The surface this antibody covers runs from an arginine-bearing loop and strand across to a partly hydrophobic patch where two helices end. It belongs to a DUF167 domain-containing protein from an unclassified Minwuia. Every structure and binding effect described here is computed, not measured.

Target sequence: MLLHLHVSPGASRSRVEDWRTDPDGTQRLRVRVAAPPEKGKANRAVIRLLADVLNVAPRDIEVVRGEISRAKTVQIAGAEAELRRLLPPQPPSGAQ

Starting antibody Fv: VH: DVQLQESGPSLVKPSQTLSLTCSVTGDSVTSGEWSWIRKFPGNRLEYMGYVQDNGEVYYNPSLKSRISITRDTSKNQYYLDLNSVTTEDTATYYCANADPAYWGQGTLVTVSA VL: DIVLTQSPATLSVTPGNSVSLSCRASQSVTVDFHWYQQKSHESPRLLIKYVVNLHSGIPSRFSGSGSGTDFTLSINSVETEDFGMYFCQQPHDDPDTFGGGTKLEIK

Structure prediction before any mutation:
């Protein structure tokens, strides 16, 4: 499964926020992470948060786009329908 | 295995500062999130605040000017200071880590004249 | 602050029967929602994190469901060791808050 994210590092704690739609129509799940100051730790915090939320091993999650960007894409191993049921409900595309 | 143990006075007088220590074994206080949580008589839980691995703190706004959370990395301990206590601060105080998943045994602190 | 309202306040059950405990949030917490158990003279124990994910060492008779504002903890075939207090928690919005608890007691 590919999951598009908007990641806010430097938060007081890691949490799952709501979906937002970029100007190009891409829907991104907003997440906040308690990222330490060292490089790469924001990506590890994202992987740990998602592993906990999706009940998968950290090794099943890979940042495939946006390694140094707030707009990230992750690849997650597993059945997409099952994984999406564990996330907040995604709004219909183009509806509201 | 992470273990947490609270220590400090069981009785504090009104207007004084309540000071507690959490001793941590099995992990470093420089790793993760280290919290204080209290349980009032009547089973109400209140999340008081935490210190992160980078040293940044969060305090519950209900306690903001009265609370301080600090740590001593050389002793692997972290601390709660709660200023100007009243009888309404009588509670069981827990230190905790993670979500929190690991909790200390709790220590009852009574605020009484 | 997000208010978590647990119901019922007390639930009496005969061991072997199944129960469900409810927690309602005053606004959406998405999936940032946990369940805890506290037995007499013990510290709270994390049961379930992120609505559905059993914490390590928790028996499979515990399960969670819901999202947003309405959440349920289910215990299939209650055992005598399950009696005690159950609390929900949201870490979604500051400050973190807990529900008022449900006491599970023997009928």
């Amino acid at each position: 499964m590919l999951l598009h994210l908007h990641v806010s590092p430097g938060a007081s704690r890691s949490r799952v926020e709501d979906w937002r739609t970029d100007p190009d129509g891409t829907q991104r799940l907003r997440v906040r992470v308690a990222a330490p100051p060292e490089k790469g730790k924001a990506n590890r915090a994202v992987i740990r948060l998602l592993a906990d939320v999706l009940n998968v091993a950290p090794r099943d999650i890979e940042v495939v786009r946006g390694e140094i960007s707030r707009a990230k894409t992750v690849q997650i191993a597993g059945a997409e329908a099952e994984l999406r049921r564990l996330l907040p409900p995604q709004p219909p595309s183009g509806a509201q | 295995d992470v273990q947490l143990q609270e220590s400090g006075p069981s009785l504090v007088k009104p207007s004084q500062t309540l000071s507690l220590t959490c001793s941590v074994t099995g992990d470093s206080v420089t790793s993760g999130e280290w919290s204080w949580i209290r349980k009032f008589p009547g089973n109400r839980l209140e999340y008081m605040g935490y210190v992160q691995d980078n040293g940044e703190v969060y305090y519950n706004p209900s306690l903001k000017s009265r609370i301080s959370i600090t740590r001593d990395t050389s002793k692997n301990q972290y601390y709660l200071d709660l200023n100007s206590v009243t009888t309404e601060d009588t509670a069981t105080y827990y230190c905790a880590n993670a979500d929190p998943a690991y909790w200390g045994q709790g220590t009852l602190v009574t605020v009484s004249a | 602050d997000i208010v978590l309202t647990q119901s019922p306040a007390t639930l009496s059950v005969t061991p072997g029967n199944s129960v469900s405990l409810s927690c309602r949030a005053s606004q959406s917490v998405t999936v940032d929602f946990h369940w805890y158990q506290q037995k007499s003279h013990e510290s709270p124990r994390l049961l379930i994190k992120y609505v559905v994910n059993l914490h390590s060492g928790i028996p499979s008779r515990f399960s969670g469901s819901g999202s947003g504002t309405d959440f349920t903890l289910s215990i299939n075939s209650v055992e005598t060791e399950d009696f005690g207090m159950y609390f929900c928690q949201q870490p979604h919005d500051d400050p973190d808050t807990f529900g008022g608890g449900t006491k599970l007691e023997i009928k």

Numbering is sequential along each chain. Antibody residues are marked VH or VL, and unmarked residues are the target's. Each candidate is built on and compared with the baseline, the best design so far.

## Methionine and tyrosine

What happens with VH N54->M and VL T30->Y? The asparagine has no steady contact, while the threonine hydrogen-bonds to the V16 backbone and rests against E17 and P88.

The pair is predicted to be strongly deleterious, and no reliable binding arrangement emerges. Tyrosine may be too bulky here, though neither mutation is isolated.

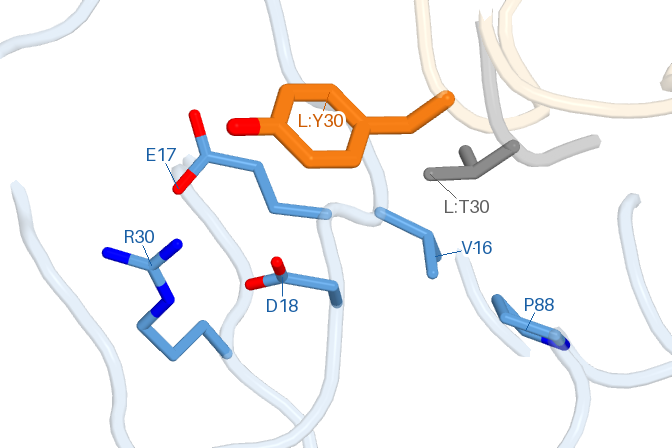
VL T30->Y, with the old side chain gray, the new one orange, and target residues including V16, E17 and P88 blue. The close-ups each come from a single predicted structure, whose polar contacts are dashed; the text counts only contacts that most of the models share.

## Two charges and a hydroxyl

How do VL K49->V, VL Y50->F and VL D96->S fare together? The lysine forms a salt bridge with D52, the aspartate forms one with R13, and the tyrosine lies against L49, D52 and V53.

This candidate is predicted to be strongly deleterious, with its placement uncertain. Removing both salt bridges at once is a plausible cause.

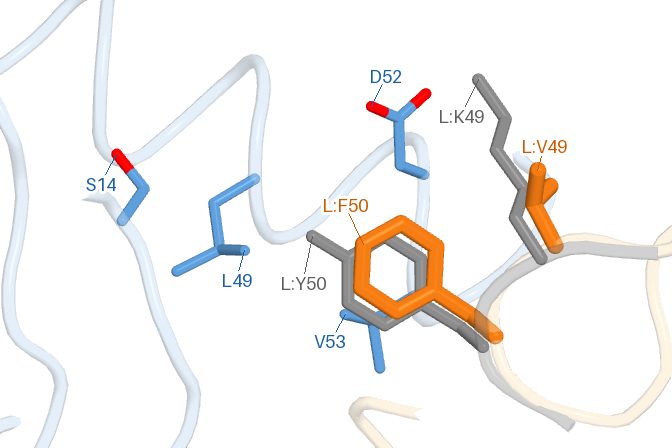
VL Y50->F and VL K49->V, overlaid on the baseline's pose near target L49, D52 and V53.

## Reshaping CDR-H2

What about VH Y50->R, VH Q52->G and VH N54->L? The tyrosine and glutamine hydrogen-bond to the S12 backbone, the tyrosine also leans on R13, and the asparagine has no steady partner.

The combination is predicted to be neutral, so the baseline stays. Arginine bonds to S12 and contacts R13, while glycine and leucine make no lasting contact. It may roughly replace tyrosine despite sharing R13's positive charge.

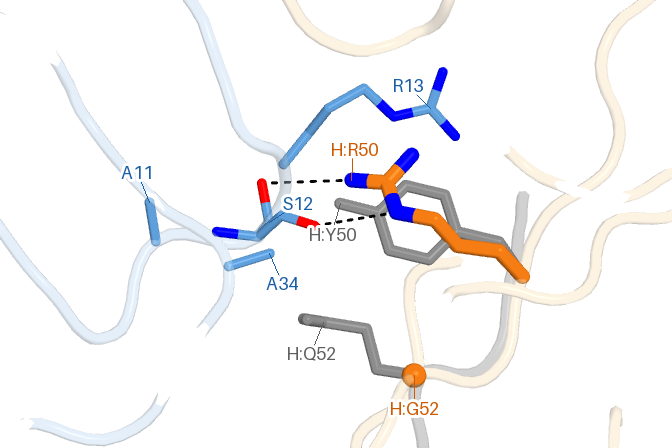
VH Y50->R and VH Q52->G near target A11, S12, R13 and A34.

## Glycine in CDR-L3

Does VL D93->G matter, given that the aspartate has no steady target contact?

It is predicted to be beneficial and joins the baseline. Glycine makes no steady contact either, but VH Y58 now meets S12, and VH Q52 loses its bond there. The contacts do not clearly explain the gain; glycine's flexibility may let the loop settle.

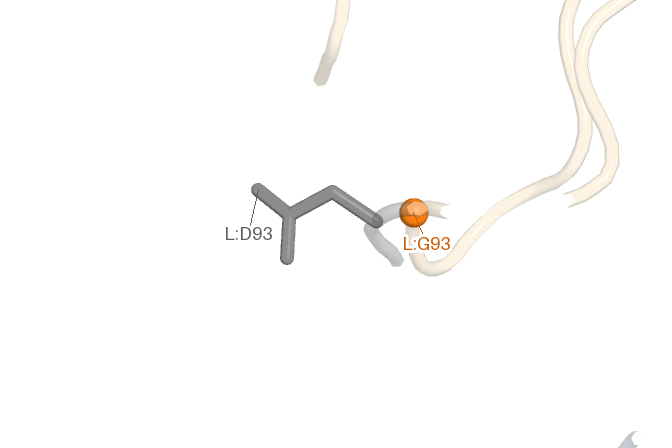
VL D93->G, with no target residue close enough to draw.

## Shifting charge

What follows from VH Q52->R, VL D32->N and VL D96->S? The glutamine only grazes S12. VL D32 contacts R15 and V16, bonding to the latter's backbone, and VL D96 forms a salt bridge with R13.

The trio is predicted to be beneficial, and all three are kept. Arginine reaches the A11 backbone and lies against A34, asparagine retains the V16 bond, and serine just brushes R13. Elsewhere, VL D94 gains a bond to S12, while VH Y58 leaves S12 and VL H92 loses its V16 bond. Arginine's reach could help, as could asparagine's hydrogen-donating amide, but their effects cannot be separated.

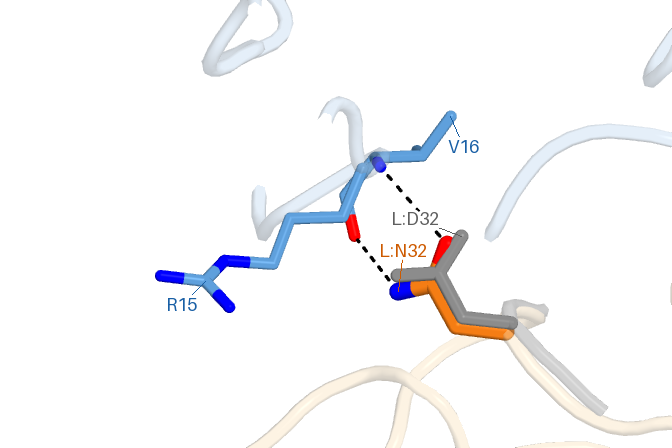
VL D32->N beside target R15 and V16.

## Around the target loop

How does the design respond to VH Y50->A, VH R52->L and VL D94->T? The tyrosine bonds to the S12 backbone, and the arginine engages A11 and A34. The aspartate bonds to S12 and pairs with R13 and R15.

This set is predicted to be deleterious. Alanine loses contact, and leucine and threonine only skim the target, although VH Y58 now meets R13. The lost hydrogen bonds and salt bridges probably outweigh that addition.

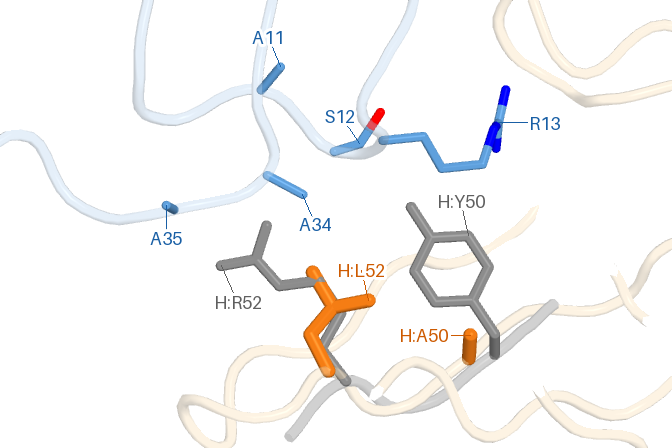
VH R52->L and VH Y50->A near target A11, S12, R13 and A34.

## Two added methyl groups

What do VL V31->I and VL G93->A do? The valine sits against V16 and P88, and in this baseline the glycine's backbone bonds to R13.

Together they are predicted to be deleterious. Isoleucine adds contact with L87, but alanine lacks the R13 bond and VL N53 slips off N55. Either crowding or a stiffer loop could be responsible.

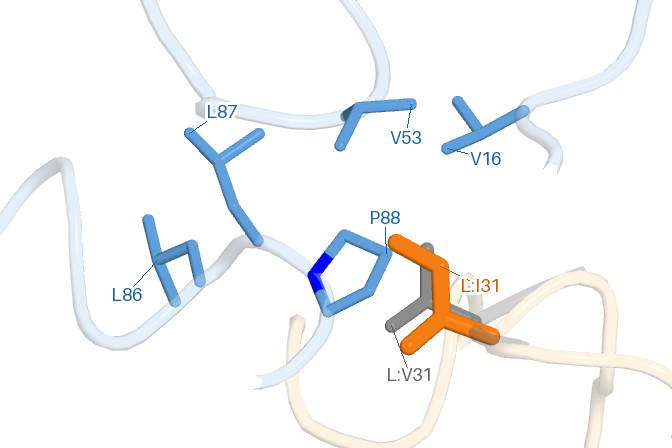
VL V31->I among target V16, V53, L86, L87 and P88.

## One ring in, one out

What is the effect of VL N32->Y with VL Y50->L? The asparagine touches R15 and bonds to the V16 backbone, while the existing tyrosine covers D52 and V53.

The exchange is predicted to be strongly deleterious and yields no dependable model of the complex. A ring may not fit beside the strand, and leucine may cover the helix poorly.

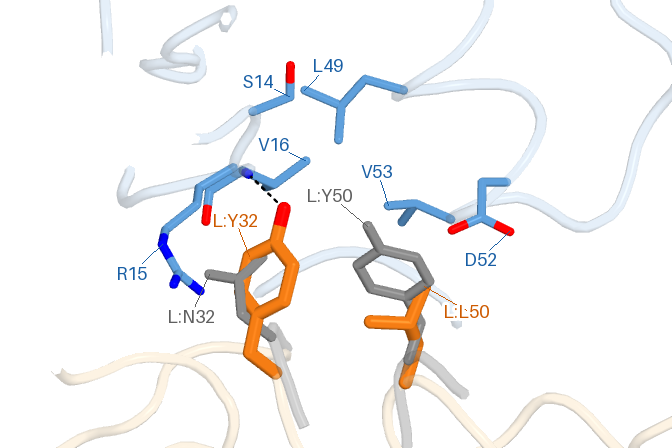
VL N32->Y and VL Y50->L near target R15, V16, D52 and V53.

## Serine in CDR-L1

What does VL T30->S do alone? The threonine bonds to the V16 backbone and touches E17.

The mutation is predicted to be neutral and is not kept. Serine preserves both contacts and adds a bond to the E17 backbone, suggesting that threonine's methyl group is dispensable.

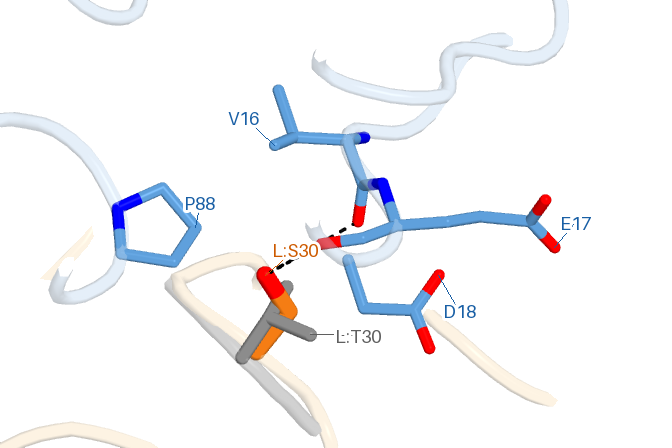
VL T30->S beside target V16, E17, D18 and P88.

## Phenylalanine in CDR-L1

How does VL V31->F suit the spot where valine meets V16 and P88?

It is predicted to be strongly deleterious. Phenylalanine keeps P88 but loses V16, and neighboring contacts with D52, N55 and L86 rearrange. The ring seems too large for valine's niche.

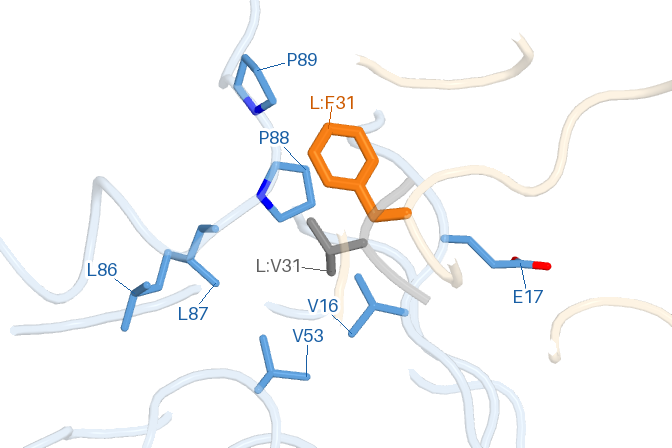
VL V31->F among target residues including V16, L86, L87 and P88.

## Serine with lysine

What if VL T30->S comes with VL V52->K? The threonine engages V16 and E17, while the valine scarcely reaches L86.

This pairing is predicted to be beneficial, and both mutations enter the baseline. Serine bonds to the E17 backbone in place of V16's. Lysine lies along L86 and bonds to the R85 backbone, despite that residue's positive charge. Since serine alone is neutral, lysine likely supplies the gain, its long chain delivering an amino group to the helix end.

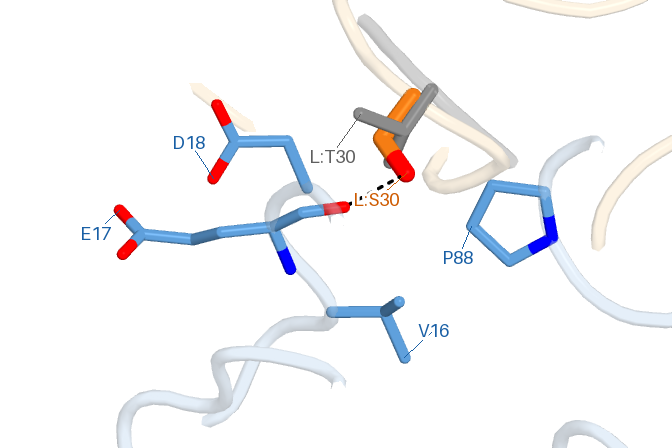
VL T30->S near target V16, E17, D18 and P88.

## Serine and isoleucine

Where do VH R52->S and VL N32->I lead? The arginine rests on A34, and the asparagine contacts R15 and V16, bonding to the V16 backbone.

The result is predicted to be strongly deleterious, leaving the binding arrangement unresolved. Isoleucine's side chain cannot hydrogen-bond and serine lacks arginine's reach, so either could contribute.

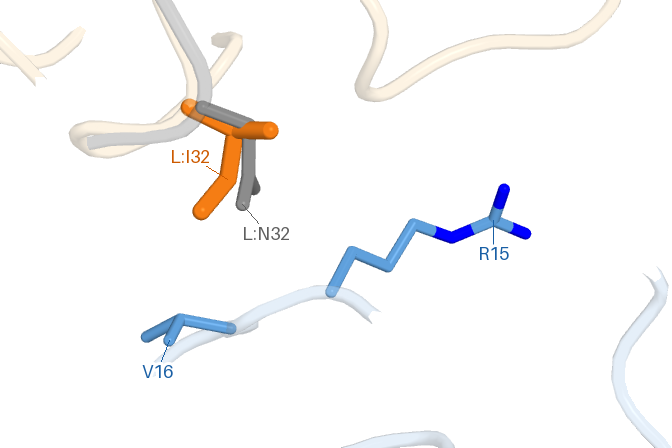
VL N32->I, overlaid on the baseline's pose beside target R15 and V16.

## A hydroxyl and a proline

What comes of VH Y50->F and VL P95->I? The tyrosine bonds to the S12 backbone and lies against R13, while the proline has no steady contact.

The candidate is predicted to be beneficial and becomes the baseline. Phenylalanine keeps the R13 contact without the S12 bond, and isoleucine grazes R13. VH Y58 returns to S12, and R13 trades its salt bridge with VL D94 for a hydrogen bond with VL S96. Replacing proline may let the loop adjust, but neither mutation is tested alone.

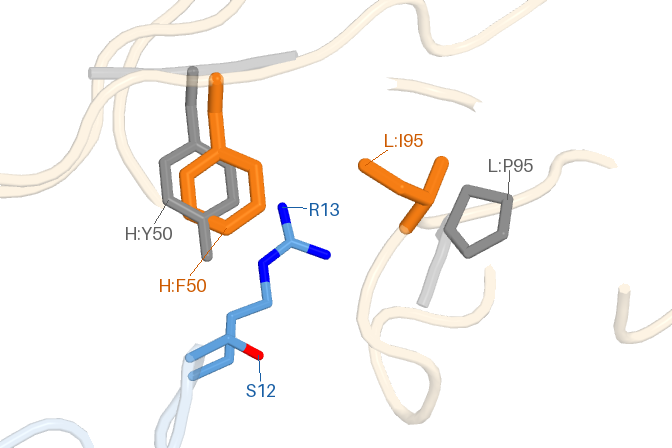
VH Y50->F and VL P95->I beside target S12 and R13.

## Leucine in CDR-L1

What changes with VL V31->L, where valine still touches V16 and P88?

The swap is predicted to be deleterious. Leucine retains P88 but exchanges V16 for L87. Together with the isoleucine and phenylalanine candidates, this suggests a space sized for valine.

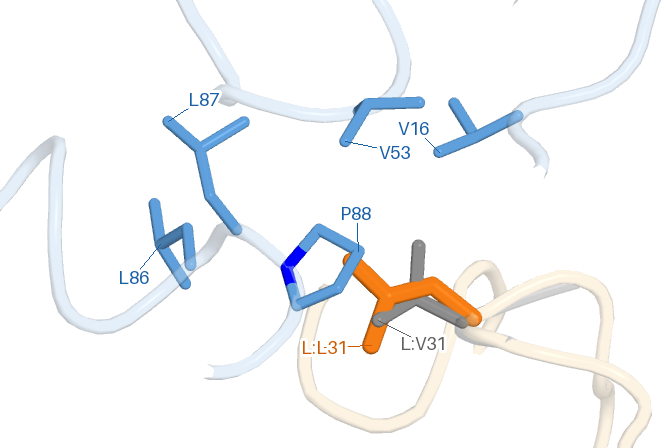
VL V31->L among target V16, V53, L86, L87 and P88.

## Across the interface

How do VH R52->I, VL N32->I and VL Y50->N combine? The arginine bonds to the A11 and A34 backbones, the asparagine to that of V16, and the tyrosine covers D52 and V53.

They are predicted to be strongly deleterious, with no trustworthy placement on the target. Losing backbone bonds and an aromatic surface together probably removes too much support.

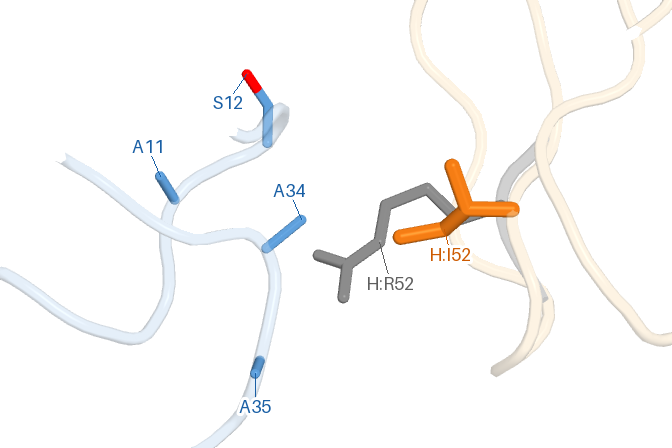
VH R52->I, overlaid on the baseline's pose near target A11, S12, A34 and A35.

## What this target wants

The best design carries VH Y50->F and VH Q52->R, plus VL T30->S, VL D32->N, VL V52->K, VL D93->G, VL P95->I and VL D96->S. It is predicted to be far better than the start, with a confidently modelled interface.

Final sequence: VH: DVQLQESGPSLVKPSQTLSLTCSVTGDSVTSGEWSWIRKFPGNRLEYMGFVRDNGEVYYNPSLKSRISITRDTSKNQYYLDLNSVTTEDTATYYCANADPAYWGQGTLVTVSA VL: DIVLTQSPATLSVTPGNSVSLSCRASQSVSVNFHWYQQKSHESPRLLIKYVKNLHSGIPSRFSGSGSGTDFTLSINSVETEDFGMYFCQQPHGDISTFGGGTKLEIK

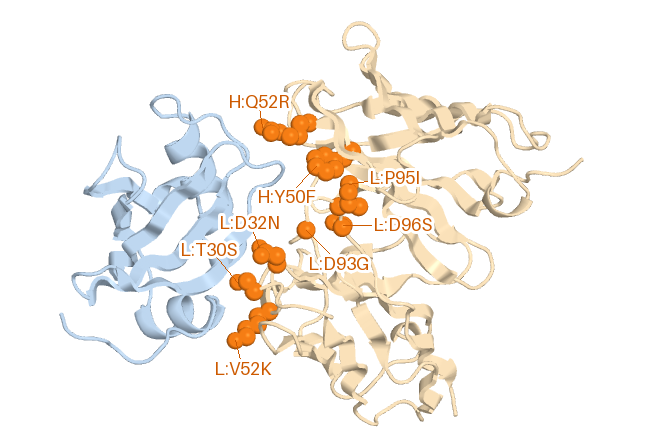
The final complex, with the target pale blue, the binder pale orange, and side chains that differ from the start as orange spheres.

The predictions favor polar side chains that reach the target's exposed backbone: arginine at VH 52 for A11 and A34, asparagine at VL 32 for V16, a small hydroxyl-bearing residue at VL 30 beside E17, and lysine at VL 52 for R85.

Around the target's arginines, the favored design pairs VH E33 with R13 and VL D94 with R15. VH F50 lays a ring against R13, while VH Y47 and VL S96 hydrogen-bond to it, and glycine is preferred at VL 93. At D52 and V53, it retains the charge of VL K49, the ring of VL Y50 and the amide of VL N53.

The clearest thing to avoid is enlarging VL V31. The predictions also disfavor a large ring at VL 30, bulky or hydrophobic residues at VL 32, replacing VL Y50, and shortening VH R52, although that evidence comes only from combined mutations.